# Reviewing a nanobody against a DUF6907 protein

A phenylalanine on a strand of the DUF6907 domain-containing protein from Amycolatopsis sp. HUAS 11-8 offers an aromatic face amid many acidic and polar residues. The binder for this site is a 121-residue nanobody. Every structure here, and every gain, loss or tie in binding, is computed rather than measured.

Target sequence: MTNTIGTAAAAQSPAVLEIAPKRRPYWQAAPCPVWCSAEHTDDAAPVDRNHFSTWSAEMPLTLEAPEISHGAAGAVTAEAAVVEVYLVQHHREIEPRVIVGDQGTREFTLTPAEALELARALTIAAKLATPEVAR

Starting binder: EVQLVESGGGLVQAGGSLRLSCAASGRTRRIEKTGWFRQAPGKERTFVARIYRRGGDTYYADSVKGRFTISRDNAKNTVYLQMNSLKPEDTAIYYCAAGTKTDKGEEYDYWGQGTQVTVSS

This is the structural model for those sequences.
Amino acid sequence: MTNTIGTAAAAQSPAVLEIAPKRRPYWQAAPCPVWCSAEHTDDAAPVDRNHFSTWSAEMPLTLEAPEISHGAAGAVTAEAAVVEVYLVQHHREIEPRVIVGDQGTREFTLTPAEALELARALTIAAKLATPEVAR
Amino acid sequence: EVQLVESGGGLVQAGGSLRLSCAASGRTRRIEKTGWFRQAPGKERTFVARIYRRGGDTYYADSVKGRFTISRDNAKNTVYLQMNSLKPEDTAIYYCAAGTKTDKGEEYDYWGQGTQVTVSS
């Protein structure tokens, strides 16, 4: 039958609100960036004091070989190769890193400026590769 | 369709150490966080530790801080729980869980079958 209702779940839990106004950990000099979804605590190890984004771009690719996985009882699945983009920033870093990777072991770590330059290059390449509408 | 398999449980004397492993298979790219939970007989399942894929942040229950360490090996799609200075109170079935959302530990979509840890005095 019909999907009646996105509206019934609008109510907000008081317990969630009670947690939200937590003070910053002693080691966090600046407020979280607006994109940060990480949970921060006073006792986080120094290496673990990172912001990371809830937002990400995730793009399946058609020309790369799919990834083959084995599941329970020997079931085999194939998944498209993926490119993802997201943000990470250690609390001591002045600016975030833009991560472009394959959700595995291959990734590029870019400054925001480098990410913008890559975007320009990709745009140019895509336009050059796209056939013009014939007159 | 993620499958999780725990291993490394067993019997150990108080003060000893164990390392649990959680091997993931299937669509593991969807995993944004992996956590360990435990359930003692007659008790509710409780949170132990979690690790996030992005940034590598870790979080621990107060009862295990300083004694347990969660870590991951992306090449093996495996998350570990190193348990040191074990106490009889740590006796439980330990479950691995994986979630696809980055929010704090309230939603885990996939669960393993559990591995028994028994700590004797």

Numbering is sequential along each chain, with no antibody scheme. The phenylalanine is target Phe52, initially met by binder Tyr52, Arg54 and Asp57 of CDR2. Each step is made on, and compared with, the working design, the best so far.

## 1. Arg54 to Asn

For Arg54 to Asn, predicted binding is far lower. The arginine lies against target Phe52 and Tyr86 and hydrogen-bonds to Ser56 and the backbone of Ser53 and Trp55. Asparagine is probably too short to span these partners, and the variant has no reliable placement.

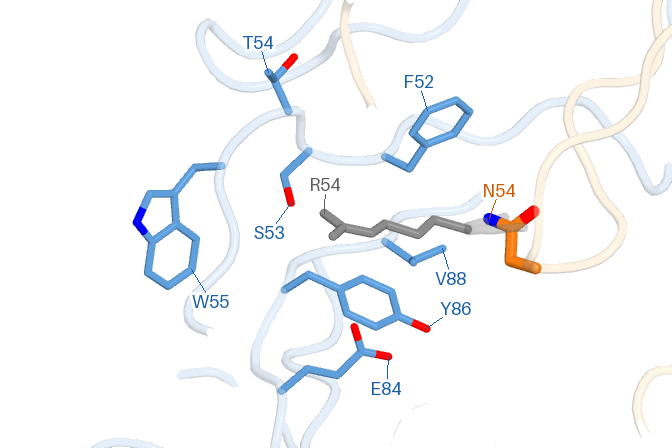
Arg54 to Asn, overlaid on the earlier pose, with the old side chain gray, the new one orange and target residues, including Phe52, Trp55 and Tyr86, blue. The close-ups each come from a single predicted structure, whose polar contacts are dashed; the description keeps to bonds found in a majority of the models.

## 2. Thr102 to His

Thr102 to His is predicted to make the nanobody a looser binder. This CDR3 threonine only grazes target Ser37, Phe52 and Thr54. With histidine the binding geometry becomes uncertain, perhaps because a rigid, polar ring fits poorly there.

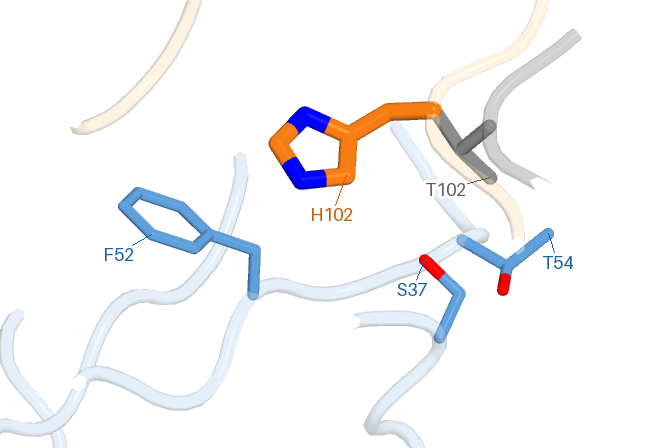
Thr102 to His beside target Ser37, Phe52 and Thr54.

## 3. Arg54 to Ser

The computed verdict on Arg54 to Ser is strongly destabilizing for binding. No dependable complex emerges. Serine can hydrogen-bond, but presumably cannot cover target Phe52 and Tyr86 while also reaching the nearby backbone.

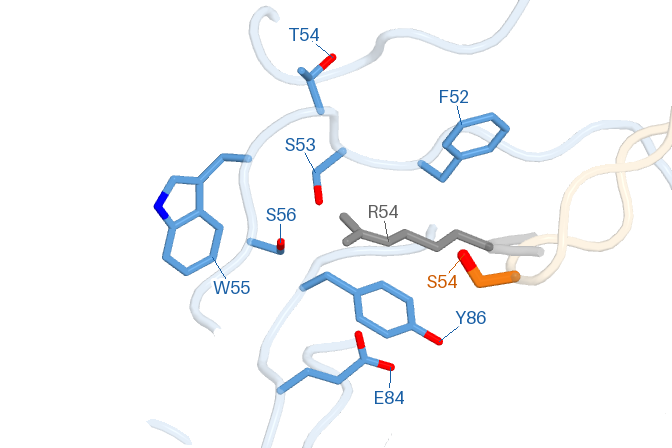
Arg54 to Ser, overlaid on the earlier pose, near target Phe52, Ser56 and Tyr86.

## 4. Thr102 to Ile

The Thr102 to Ile variant is predicted to bind more tightly than the working design. Glancing contact becomes packing against target Phe52 and Thr54. Isoleucine keeps threonine's branching, which histidine lacks, and adds nonpolar surface that plausibly suits the target's ring. The change is carried forward.

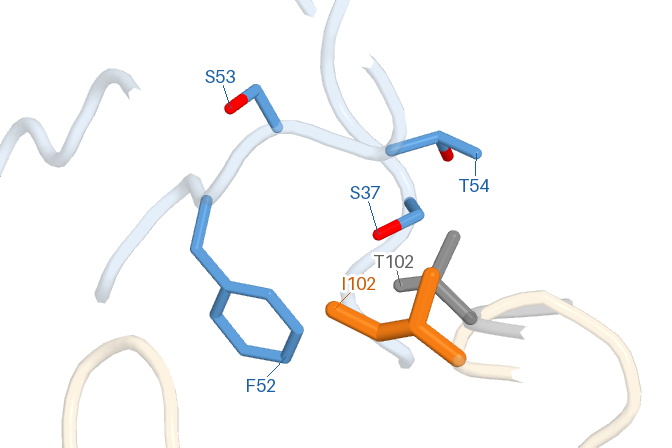
Thr102 to Ile beside target Ser37, Phe52 and Thr54.

## 5. Tyr52 to Arg

With Tyr52 to Arg, the binder's modelled hold is looser. Arginine still rests on target Phe52, but the binder shifts. Its Arg50 loses a salt bridge to target Glu39, and its Arg54 loses the hydrogen bond to the target's Trp55 backbone. Tyrosine may help position these neighbours.

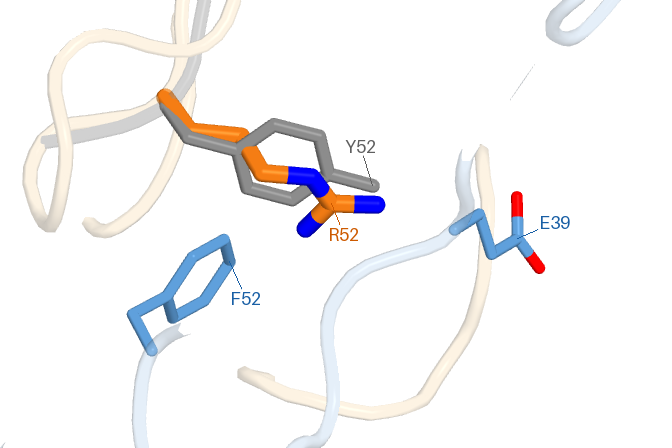
Binder Tyr52 to Arg beside target Glu39 and Phe52.

## 6. Tyr59 to Trp

Tyr59 to Trp pushes predicted binding sharply downward. This CDR2 tyrosine lies against target Glu39 and hydrogen-bonds to its backbone. The variant cannot be placed with confidence, possibly because tryptophan is bulkier and lacks the hydroxyl.

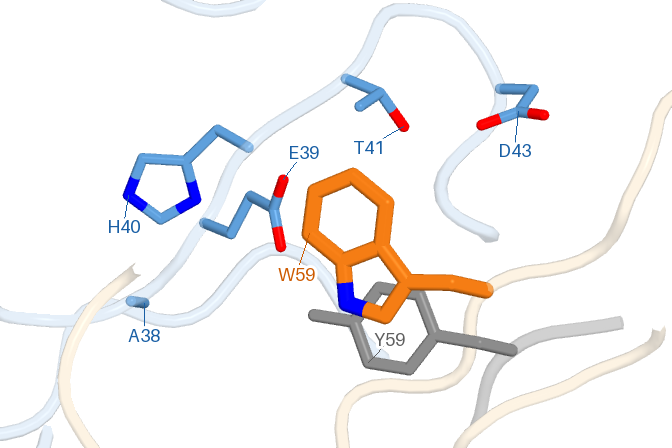
Tyr59 to Trp near target Glu39, His40 and Thr41.

## 7. Arg29 to Gln and Arg54 to Tyr

For Arg29 to Gln with Arg54 to Tyr, computed binding is far lower. Arg29 in CDR1 normally contacts target Glu67 and Gln103, while Arg54 bonds along target Ser53 to Ser56. The variant removes positive charge facing an acidic site and finds no convincing position. The earlier Arg54 results make that change a suspect, but the two effects are not separated.

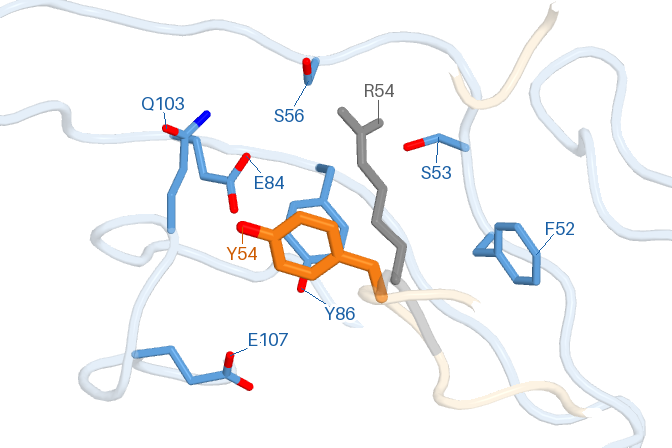
Arg54 to Tyr, overlaid on the earlier pose, near target Phe52, Glu84 and Tyr86.

## 8. Asp57 to Thr and Tyr59 to Arg

Together, Asp57 to Thr and Tyr59 to Arg are expected to make a looser binder. Asp57 sits against target Asp48, Asn50 and Phe52 and hydrogen-bonds to Asn50, whereas threonine merely brushes them. Arg59 likewise only skims target Glu39 and Thr41. Binder Tyr52 gains a hydrogen bond to Glu39, apparently too little to offset the combined losses.

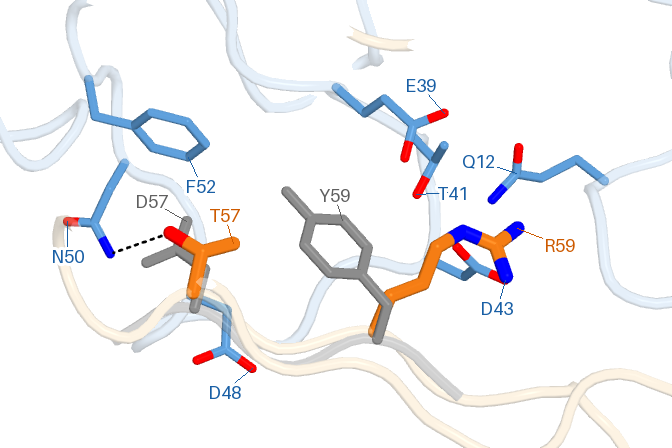
Asp57 to Thr and Tyr59 to Arg near target Glu39, Asp48, Asn50 and Phe52.

## 9. Arg30 to Ser and Gly55 to Pro

The predicted verdict on Arg30 to Ser with Gly55 to Pro is strongly destabilizing for binding. Arg30 in CDR1 has no lasting target contact, and Gly55 in CDR2 lightly touches target Asn50, Phe52 and Val88. The variant's placement is unresolved. Proline may crowd or distort the loop, though losing Arg30 could also matter.

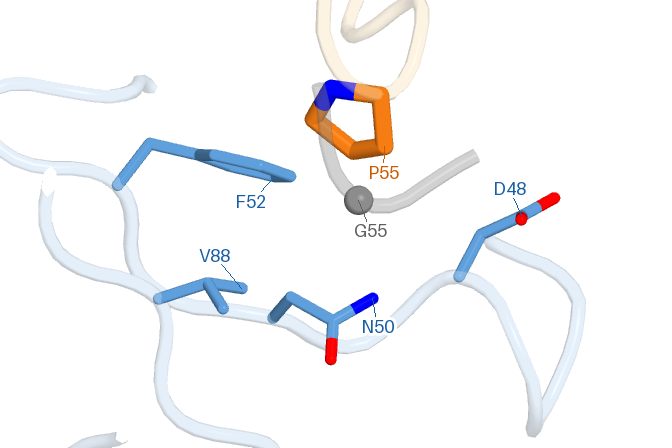
Gly55 to Pro near target Asn50, Phe52 and Val88.

## 10. Gly55 to Asn

The Gly55 to Asn variant is modelled to bind far less tightly than the working design. Replacing the glycine alone leaves no trustworthy complex. There may be little room beside target Phe52 and Val88, or the loop may need glycine's backbone freedom.

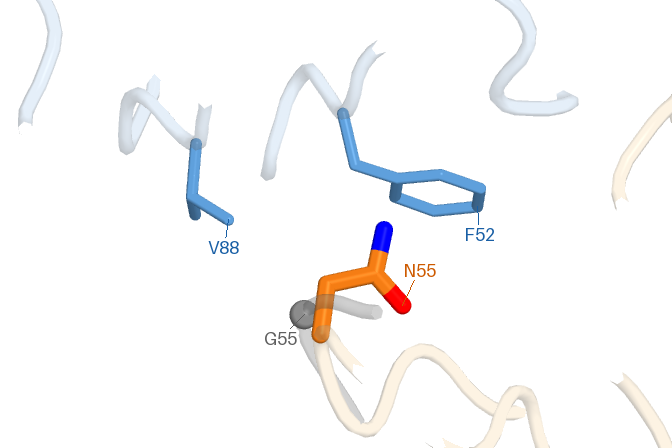
Gly55 to Asn, overlaid on the earlier pose, beside target Phe52 and Val88.

## 11. Lys101 to Ser and Gly105 to Pro

With Lys101 to Ser and Gly105 to Pro, both in CDR3, the binder's predicted hold is tighter. Neither residue at 101 engages the target consistently, while Pro105 settles against target Glu39, which glycine hardly reaches. Added packing or a stiffer loop could explain the gain, but neither change is tested alone. Both are carried forward.

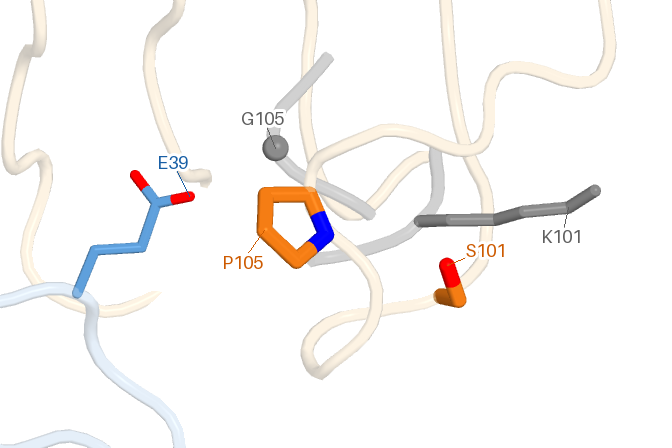
Gly105 to Pro and Lys101 to Ser with target Glu39.

## 12. Tyr52 to His

Tyr52 to His pushes computed binding downward. The tyrosine now contacts target Phe52 and Glu39 and hydrogen-bonds to the latter. Histidine keeps only Phe52, and the binder moves so that its Asp57 and Ile102 lose their packing on that ring. As with arginine, touching Phe52 seems insufficient to keep the interface aligned.

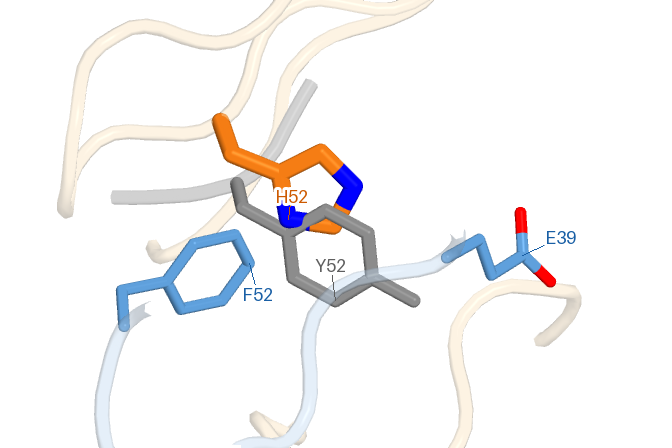
Binder Tyr52 to His beside target Glu39 and Phe52.

## 13. Tyr59 to Leu and Glu106 to Phe

For Tyr59 to Leu with Glu106 to Phe, predicted binding is far lower. Leucine gives up tyrosine's contacts with target Glu39 and only grazes Thr41. In CDR3, Phe106 reaches target Glu18, whereas the original glutamate has no regular partner. The binder shifts, gaining contacts through Arg29, Gly55 and Thr58, while its Asp57 loses packing on target Asp48 and a bond to the Asn50 backbone. Losing Tyr59 is a plausible cause, though not isolated.

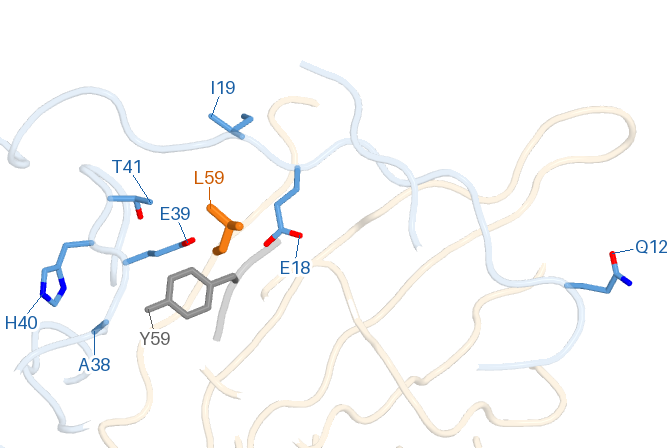
Tyr59 to Leu with target Glu18, Glu39 and Thr41.

## 14. Arg50 to His

Arg50 to His is expected to make a far looser binder. This CDR2 arginine forms a salt bridge with target Glu39, which the shorter, mostly neutral histidine scarcely touches. The binder shifts, and its Thr58 loses a backbone hydrogen bond to target Asp48. Both reach and charge probably matter.

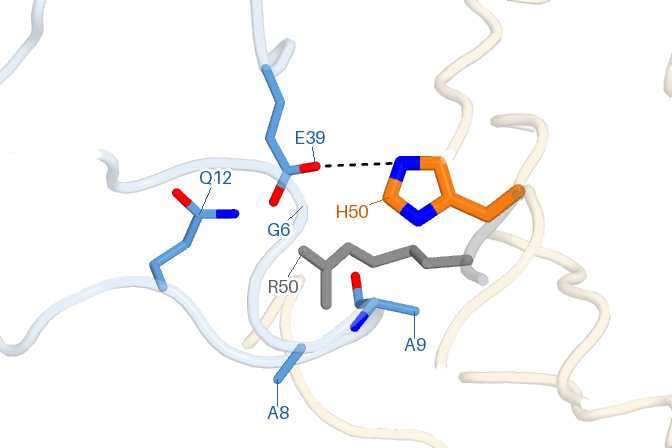
Arg50 to His near target Gln12 and Glu39.

## 15. Thr58 to Lys

The computed verdict on Thr58 to Lys is roughly neutral for binding. This CDR2 threonine hydrogen-bonds to target Asp48 through backbone and side chain. Lysine substitutes packing and a salt bridge with the same residue, apparently an even trade. The working design keeps threonine.

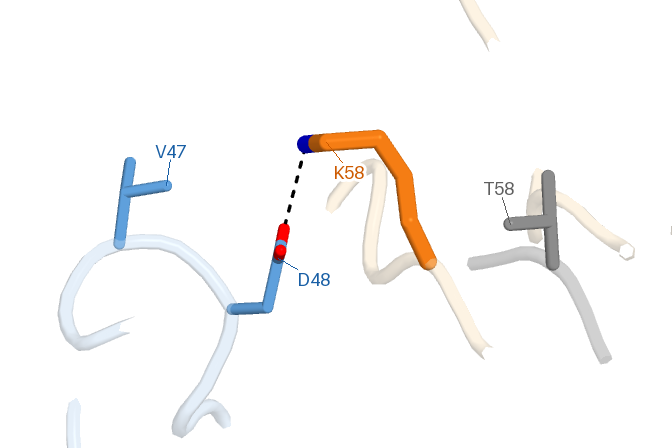
Thr58 to Lys beside target Val47 and Asp48.

## 16. Asp57 to Asn

The Asp57 to Asn variant is predicted to bind more tightly than the working design. Aspartate places a negative charge close to target Asp48. Asparagine, similar in shape but neutral, keeps the bonds to target Asn50 and the packing on Phe52, and adds a hydrogen bond to the Asp48 backbone. Binder Gly55 also gains a backbone bond to Asn50. Relieving repulsion while preserving fit likely explains the gain, and the change is kept.

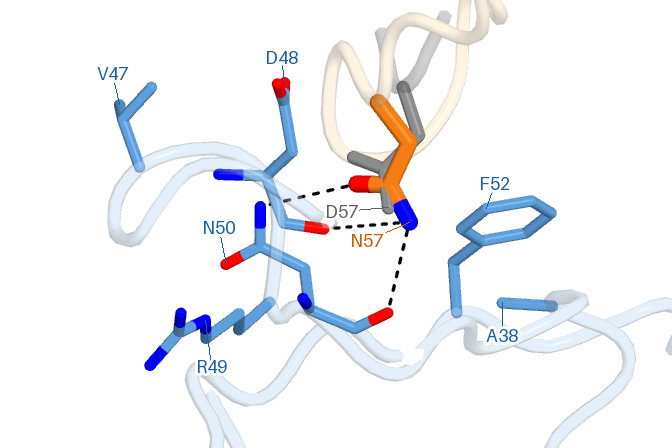
Asp57 to Asn beside target Asp48, Asn50 and Phe52.

## The resulting design and what the target wants

The best design combines Asp57 to Asn, Lys101 to Ser, Thr102 to Ile and Gly105 to Pro. Its predicted binding is far better than the starting binder's, and its interface is modelled with moderate confidence.

Final binder: EVQLVESGGGLVQAGGSLRLSCAASGRTRRIEKTGWFRQAPGKERTFVARIYRRGGNTYYADSVKGRFTISRDNAKNTVYLQMNSLKPEDTAIYYCAAGTSIDKPEEYDYWGQGTQVTVSS

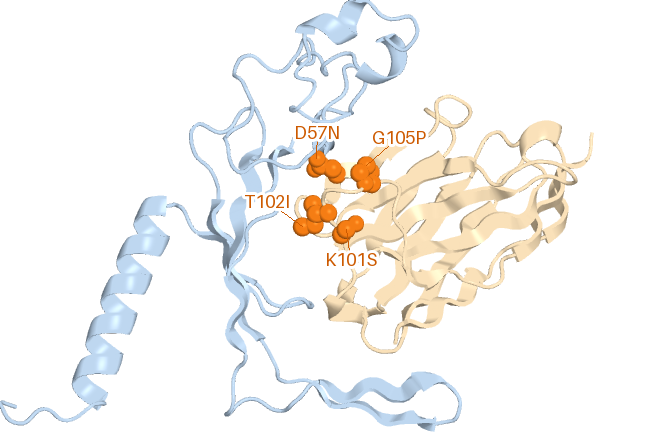
The final complex, with the target pale blue, the binder pale orange and side chains that differ from the start as orange spheres.

The predictions favor surrounding target Phe52 with binder Tyr52, Arg54, Asn57 and Ile102. They suggest a long hydrogen-bond donor at 54, glycine at 55, a neutral amide at 57 and a branched, nonpolar side chain at 102. Near target Glu39 they favor binder Tyr59 and Arg50, although the Arg50 salt bridge is not evident in the final model. Ser101 and Pro105 are supported only as a pair, and position 58 accepts threonine or lysine.

Binder Arg27 and Arg29 pair with target Glu79, Arg53 with target Glu84, and Lys65 with target Asp43, but none is tested alone. The predictions argue against shortening Arg50 or Arg54, adding a side chain at Gly55, placing histidine at 102, or assuming that another aromatic ring can replace binder Tyr52 or Tyr59.